The target is a TfoX/Sxy family protein from Quadrisphaera.

Target sequence: MAPVPADASDERRAQRRLGQELLDEVAADLAALPGSSRRRMFGCEGLFTAGRVVAFVDGDGALVVKLPPDRASDLVAEGTATRVRMGRSPAREWVAVPRAGAADELRPLWAELVRASYDHVSSGAPRPS

Starting nanobody (VHH) binder, numbered sequentially along the chain: QVQLVESGGGSVQPGESLRLSCQASGRISSLNVMAWYRQAPGKQRELVARINKVDRAFYGDSAWGRFTISRDNTRNTVYLQMTSLNVEDTAVYYCNGIDIRGGYREYAEDYWGRGTQVTVSS

Predicted complex (target, then binder):
């Protein structure tokens, strides 16, 4: 069983910065979408629509998005993403997509998922459950 | 419980190709993600290639365009086809498999092989 790496503090900071850079690039391509805005969240800069979170980067540098529950479940089942707990309730819609690959290869996937999150969040305000 | 064993490593000259294999003791179809990592002396372990249950593959910067990851559930094996090798590819290559129980990363079980050496030298 090979050990997993290194000083978590420096590695996490670097991974978070790289993830933020990729999200910034993707978000710039979406800047014309109605109601979209960039706002500081604790420790990162997220993408919002009408005051609601669309996308941000977590402490490991992964993209966090909110998707319809069936799509979130499919991404998890196939191994593209993992579930994210948002608050106390199980978050069936929130998933994290790791930066497992070159930025140029990941960019289309992140762009697709950020746009899907924007569409989902914009279509209404579903209750967390 | 999954055990992973790598093979196919060796010494080659720059420009040559190698195919690494990772044989699993359990069904690899039960793992959400299979991957190859490598670690050169004095460097951090880095992702080479990753493949999920629906054969969607992602490649690290060092491998993109030269390497191909694939899986064969019938043979319970994951492969890394490496082409156009150069000296910077010299490293120990590790097979990794992940079972993401319940879908949450913090409950995932990681399986690692012992590694296979690849040496590229003239």
């Amino acid at each position: 069983m090979a050990p997993v790496p290194a000083d978590a503090s420096d590695e996490r900071r670097a991974q978070r910065r790289l993830g933020q850079e990729l999200l910034d690039e993707v978000a710039a391509d979406l800047a014309a979408l109605p109601g979209s805005s960039r706002r500081r969240m604790f420790g990162c800069e997220g993408l919002f629509t009408a005051g609601r979170v669309v996308a941000f980067v977590d402490g490991d540098g992964a993209l966090v998005v909110k998707l319809p529950p069936d799509r979130a479940s499919d991404l998890v089942a196939e191994g593209t993403a993992t579930r994210v707990r948002m608050g106390r309730s199980p978050a069936r819609e929130w998933v994290a997509v790791p930066r497992a690959g070159a930025a140029d290869e990941l960019r289309p996937l992140w762009a697709e998922l950020v746009r899907a999150s924007y569409d989902h969040v914009s279509s209404g305000a579903p209750r967390p459950s | 419980q999954v055990q992973l064993v790598e093979s196919g490593g060796g010494s080659v000259q720059p420009g040559e190709s190698l195919r690494l294999s990772c044989q699993a003791s359990g069904r690899i179809s039960s793992l959400n993600v299979m991957a190859w990592y490598r670690q050169a002396p004095g460097k951090q372990r880095e992702l080479v290639a990753r493949i999920n249950k629906v054969d969607r593959a992602f490649y690290g910067d060092s491998a993109w365009g030269r390497f191909t990851i694939s899986r064969d559930n019938t043979r319970n094996t994951v492969y890394l086809q490496m082409t156009s090798l150069n000296v910077e590819d010299t490293a120990v290559y590790y097979c990794n498999g992940i079972d993401i129980r319940g879908g949450y990363r913090e409950y995932a079980e990681d399986y690692w092989g012992r590694g296979t050496q690849v040496t590229v030298s003239s």

All structures and binding outcomes here are predicted rather than measured.

Step 1 changes the binder's N to H at position 32 in CDR1 and I to F at position 100 in CDR3. N32 only grazes target V76 through G79, while I100 rests on target T82. The pair is predicted to be beneficial and is carried forward. H32 now sits against G79, and F100 keeps the T82 contact. The rings may cover this surface better, though neither can be credited alone.

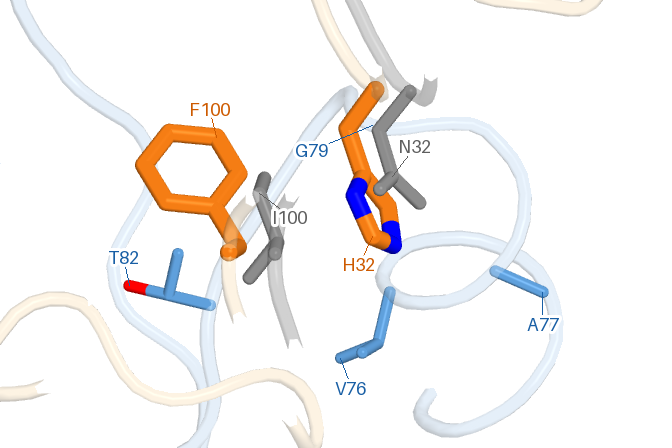
N to H at position 32 and I to F at position 100, with old side chains gray, new ones orange and target V76, A77, G79 and T82 blue. These views use one predicted model apiece and draw its polar contacts as dashes; some don't hold up in repeat predictions, and the text doesn't count them.

Step 2 tries V to F at position 33 and R to S at position 105. V33 brushes target G79; R105 forms salt bridges with target D58 and D60 and lies against T82. The calculation strongly disfavors the result relative to the best design so far. No reliable binding arrangement emerges, perhaps because serine cannot pair with the aspartates or phenylalanine crowds the G79 loop.

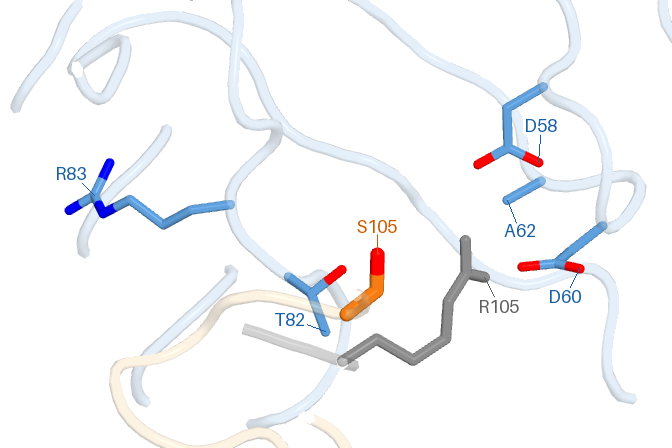
R to S at position 105, with target D58, D60, T82 and R83.

Step 3 alters CDR2 with K to Y at position 53 and F to K at position 58. K53 shares a backbone hydrogen bond with target E78, and F58 lies across target E105, L106 and L109 on a helix. This variant is expected to be a much weaker binder. Its placement is uncertain, but a charged lysine seems a poor partner for the leucines.

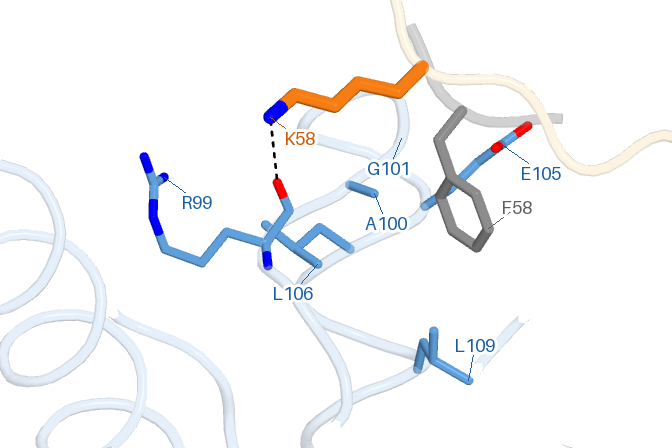
F to K at position 58, near target E105, L106 and L109.

Step 4 combines R to N at position 50 with R to D at position 105. R50 leans on target A100, and R105 pairs with target D58 and D60. The substitutions are predicted to be highly deleterious. The complex cannot be modelled with confidence; putting a negative charge beside the aspartates plausibly turns attraction into repulsion.

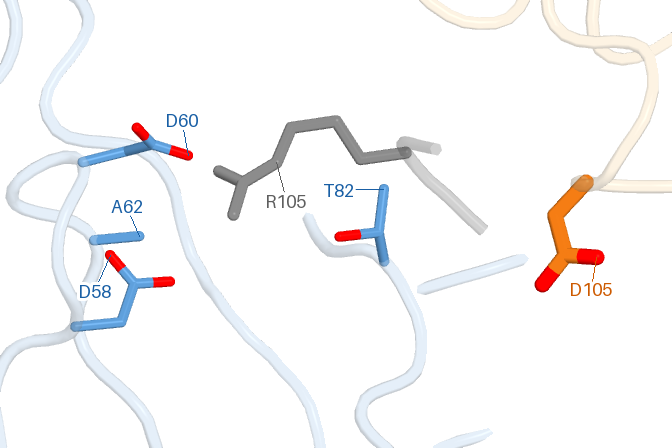
R to D at position 105, overlaid on the earlier pose beside target D58, D60 and T82.

In step 5, V to R at position 33 accompanies R to H at position 105. V33 lightly touches target G79, while R105 bridges to target D58 and D60. A much weaker binder is expected. There is no dependable structure to inspect, but histidine, shorter and mostly uncharged, is unlikely to reproduce arginine's salt bridges.

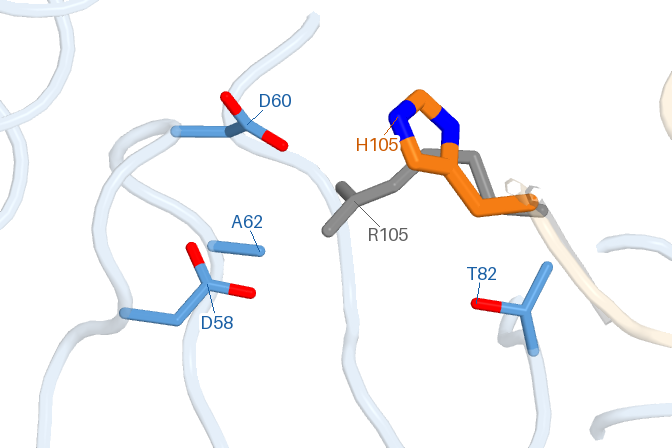
R to H at position 105, overlaid on the earlier pose near target D58, D60 and T82.

Step 6 makes F to H at position 58 and F to T at position 100. F58 contacts target E105, L106 and L109, and F100 covers target T82. The calculation disfavors this combination. H58 keeps the leucines but loses E105, and T100 scarcely reaches T82. Reduced nonpolar contact at either site could account for the decline.

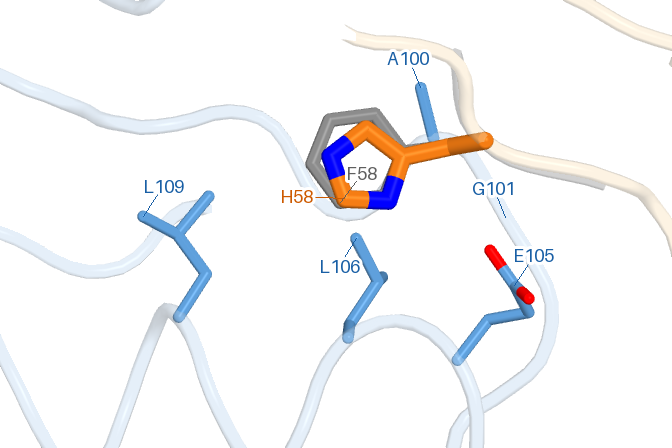
F to H at position 58, facing target E105, L106 and L109.

Step 7 introduces R to K at position 50 and F to L at position 100, where the old side chains meet target A100 and T82, respectively. The pair is predicted to be deleterious. K50 and L100 retain those same partners, so the contacts do not explain the difference.

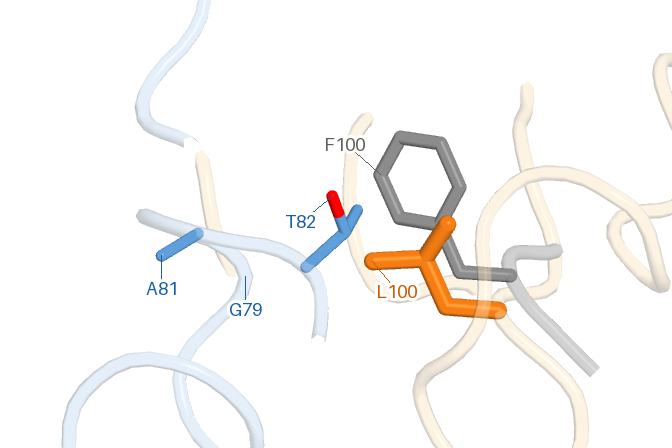
F to L at position 100, with target G79, A81 and T82.

Step 8 pairs V to G at position 33 with Y to D at position 59. V33 skims target G79; Y59 touches target E105 and makes a backbone hydrogen bond with target A102. The variant is strongly disfavored by the calculation. G33 has no lasting contact. D59 keeps the A102 bond and its backbone also bonds to E105, but its negative charge sits close to that glutamate. Repulsion is a likely cost, possibly compounded by glycine's flexibility.

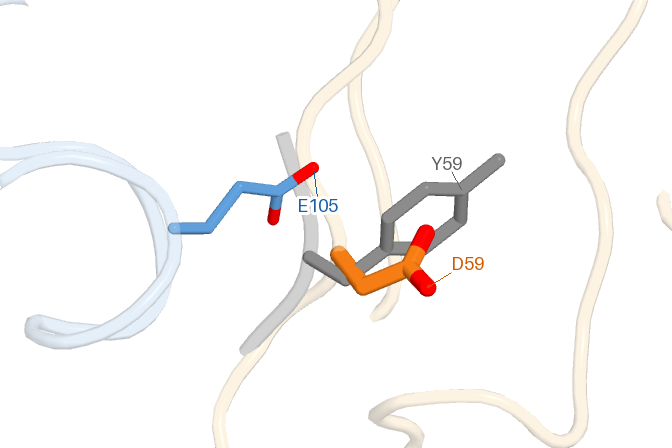
Y to D at position 59, beside target E105.

Step 9 brings N to H at position 52 and R to L at position 105. N52 nestles against target E78 and G79 and hydrogen bonds to T80, while R105 engages target D58 and D60. The predicted effect is severely deleterious, and the binder finds no convincing placement. Histidine may not fit asparagine's niche, and leucine offers the aspartates no charge.

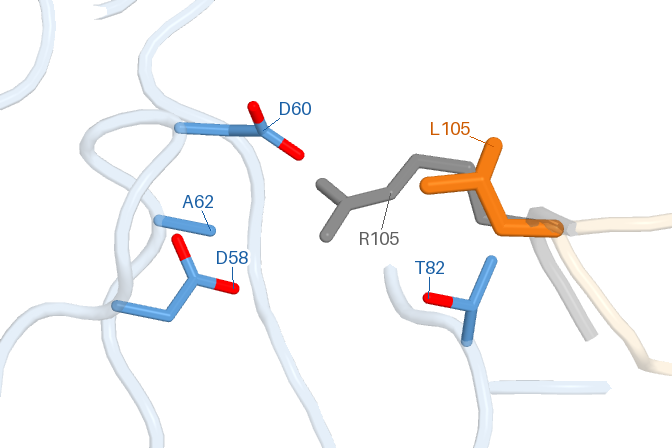
R to L at position 105, superimposed on the earlier pose with target D58, D60 and T82.

Step 10 applies H to N at position 32, restoring the starting residue, and F to L at position 58. H32 touches target G79, and F58 spans target E105, L106 and L109. This is expected to be a weaker binder than the best design so far. N32 hydrogen bonds to the backbone of target A77, while L58 meets target A100, E105 and L106 but misses L109. The new contacts apparently fail to replace what the rings supply.

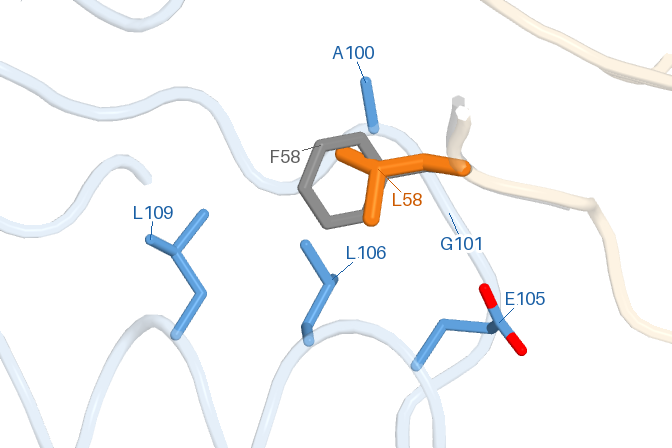
F to L at position 58, among target A100, E105, L106 and L109.

Step 11 changes F to R at position 100 and R to M at position 105. Both old residues contact target T82, and R105 also pairs with target D58 and D60. The calculation heavily disfavors the change. R100 stays on T82, M105 only grazes it, and the backbone of binder G102 gains a hydrogen bond to target R83. The lost salt bridges probably matter, and the arginine at position 100 does not recreate them.

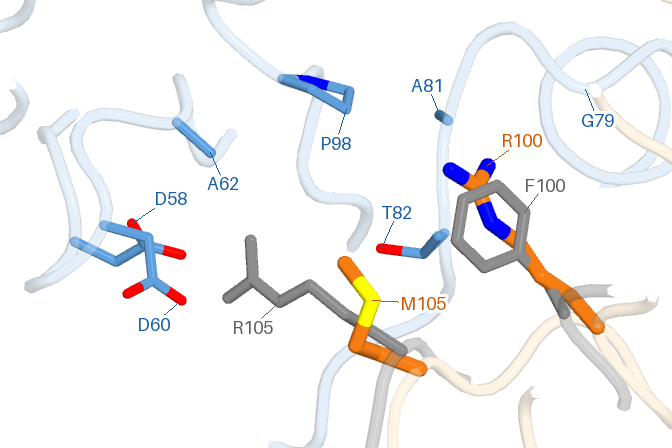
F to R at position 100 and R to M at position 105, with target D58, D60, G79 and T82.

Step 12 joins R to H at position 105 with E to W at position 106. Both old residues form salt bridges, R105 with target D58 and D60 and E106 with target R85. The outcome is predicted to be highly deleterious. No trustworthy complex results, possibly because CDR3 gives up complementary charges at adjacent positions.

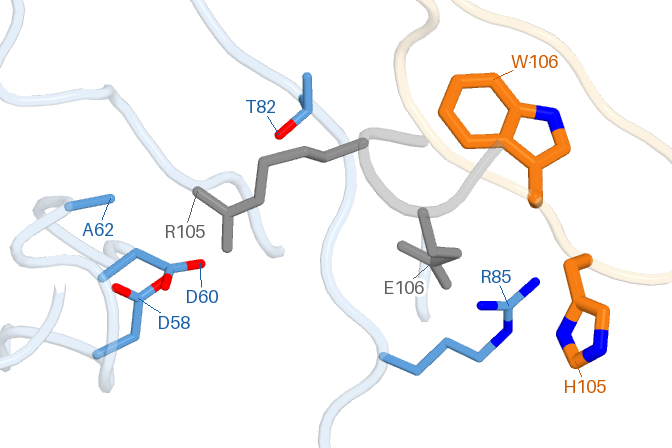
R to H at position 105 and E to W at position 106, overlaid on the earlier pose with target D58, D60 and R85.

Step 13 tests N to K at position 52 and Y to V at position 59. N52 hydrogen bonds to target T80 beside E78 and G79; Y59 meets target A102 and E105. The expectation is a far weaker binder. Its contacts cannot be assigned reliably, though lysine, like histidine earlier, may be too large for position 52.

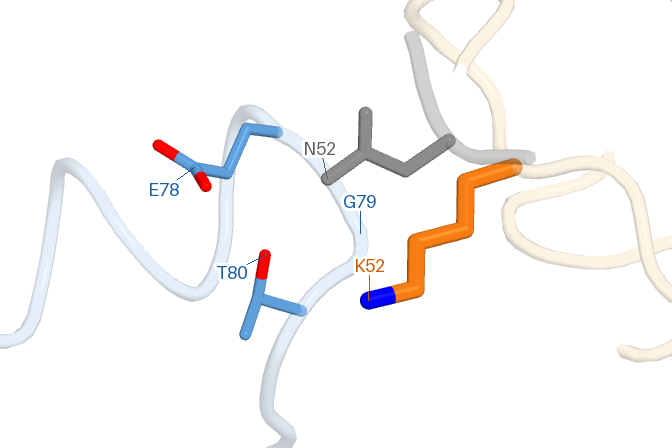
N to K at position 52, next to target E78, G79 and T80.

Step 14 makes Y to M at position 104 and R to V at position 105. Y104 lies against target R83 and R85, and R105 reaches target D58, D60 and T82. These substitutions are disfavored by the calculation. M104 retains only R83, and V105 only T82, suggesting a cost from losing the aromatic face, the salt bridges or both.

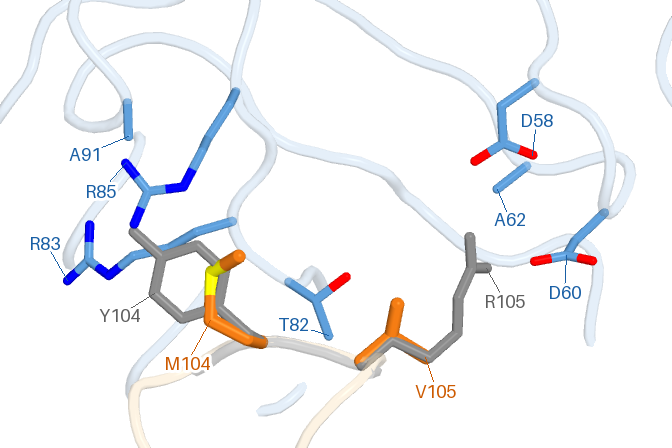
Y to M at position 104 and R to V at position 105, with target D58, D60, T82, R83 and R85.

Step 15 couples A to N at position 57 with R to H at position 105. A57 has marginal contact with target E105, while binder R105 pairs with target D58 and D60. A weaker binder is expected. Neither new residue holds a steady contact, although binder H32 gains target A77 and binder R56 gains target L109. The missing salt bridges are the likely cause. The same histidine appears in steps 5 and 12, so the accompanying substitutions there probably add to those larger losses.

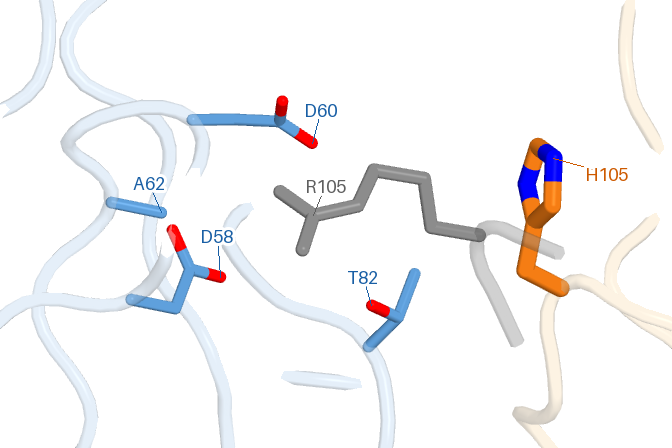
R to H at position 105, with target D58, D60, A62 and T82.

Step 16 uses R to L at position 56 and R to Q at position 105. R56 brushes target E78 and T80, and R105 contacts target D58, D60 and T82. The pair is predicted to be deleterious. L56 just reaches T80, and Q105 keeps T82 without the salt bridges. A long, polar but neutral side chain seems insufficient here.

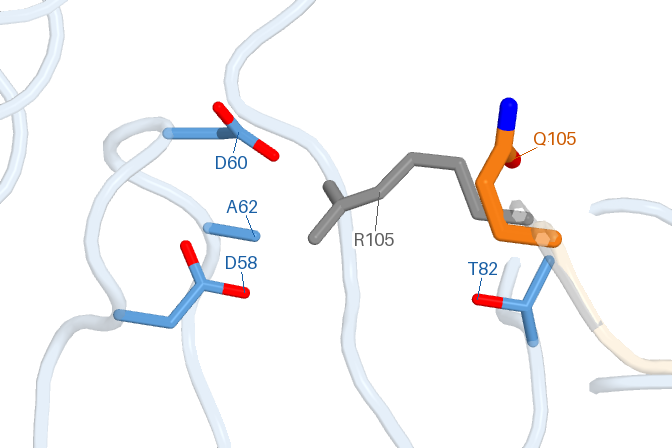
R to Q at position 105, near target D58, D60 and T82.

Step 17 introduces F to Y at position 58 and G to L at position 103. F58 sits on target E105, L106 and L109, and G103 shares a backbone hydrogen bond with target R83. The calculation strongly disfavors this variant and leaves its position unresolved. The added hydroxyl may be awkward beside the leucines, or CDR3 may need a backbone shape that glycine adopts more easily.

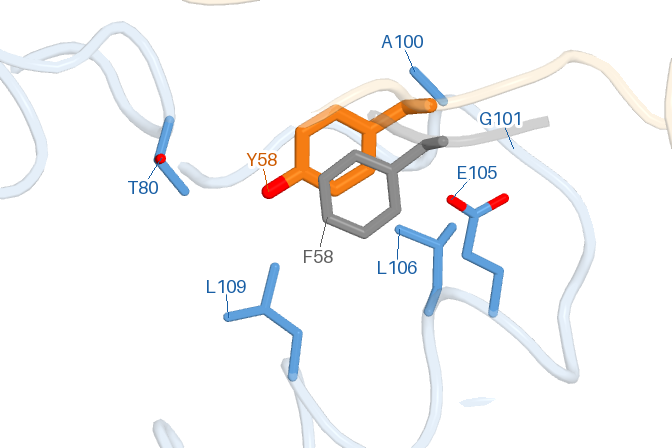
F to Y at position 58, with target T80, E105, L106 and L109.

Step 18 combines G to D at position 102 with Y to W at position 104. G102 has no persistent partner, and Y104 rests on target R83 and R85. The pair is favored by the calculation and is carried forward. D102 also lacks a steady contact, while W104 spans target R83, V84 and R85. Elsewhere, H32 gains target A77, F100 gains target V76, and R105 adds a backbone hydrogen bond with target R83. The broader ring may seat CDR3 more closely, though D102 could also help shape the loop.

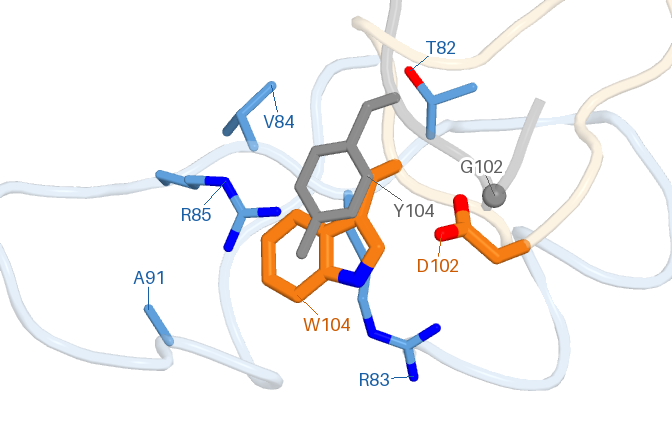
G to D at position 102 and Y to W at position 104, with target R83, V84 and R85.

The best design overall carries H32 and F100 from step 1 and D102 and W104 from step 18. It is expected to be a much stronger binder than the starting nanobody, and its interface is modelled with confidence.

Final sequence: QVQLVESGGGSVQPGESLRLSCQASGRISSLHVMAWYRQAPGKQRELVARINKVDRAFYGDSAWGRFTISRDNTRNTVYLQMTSLNVEDTAVYYCNGIDFRDGWREYAEDYWGRGTQVTVSS

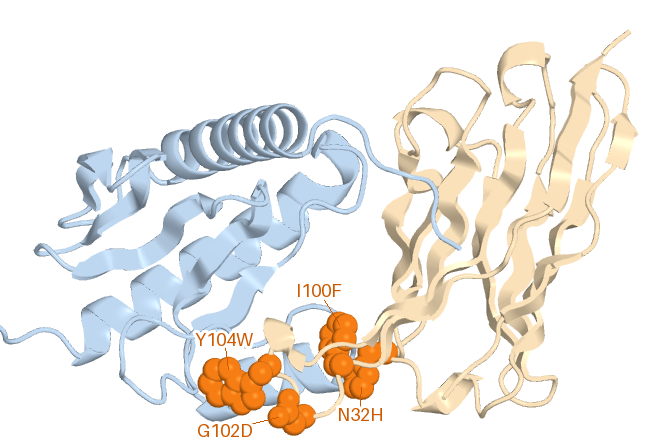
The whole final complex, with the target pale blue, the binder pale orange and side chains that differ from the start as orange spheres.

Against this target, the predictions favor a CDR3 that follows the target's T82 to R85 loop and matches nearby charges. That means arginine at binder position 105 for target D58, glutamate at 106 for target R85, and glycine at 103, whose backbone bonds to target R83. They also favor rings at binder positions 32, 100 and 104: histidine against target A77 and G79, phenylalanine over V76, G79 and T82, and tryptophan along R83 to R85.

In CDR2, they favor phenylalanine at 58 against target L106 and L109, a compact asparagine at 52 bonding to target E78 and T80, arginine at 50 on target A100, and tyrosine at 59 beside target E105. They disfavor removing the positive charge at binder position 105, placing an acid at 59, enlarging 52, or replacing V33, F58 or F100 with the alternatives tried. Because every substitution comes paired with another, these preferences for single positions remain inferences.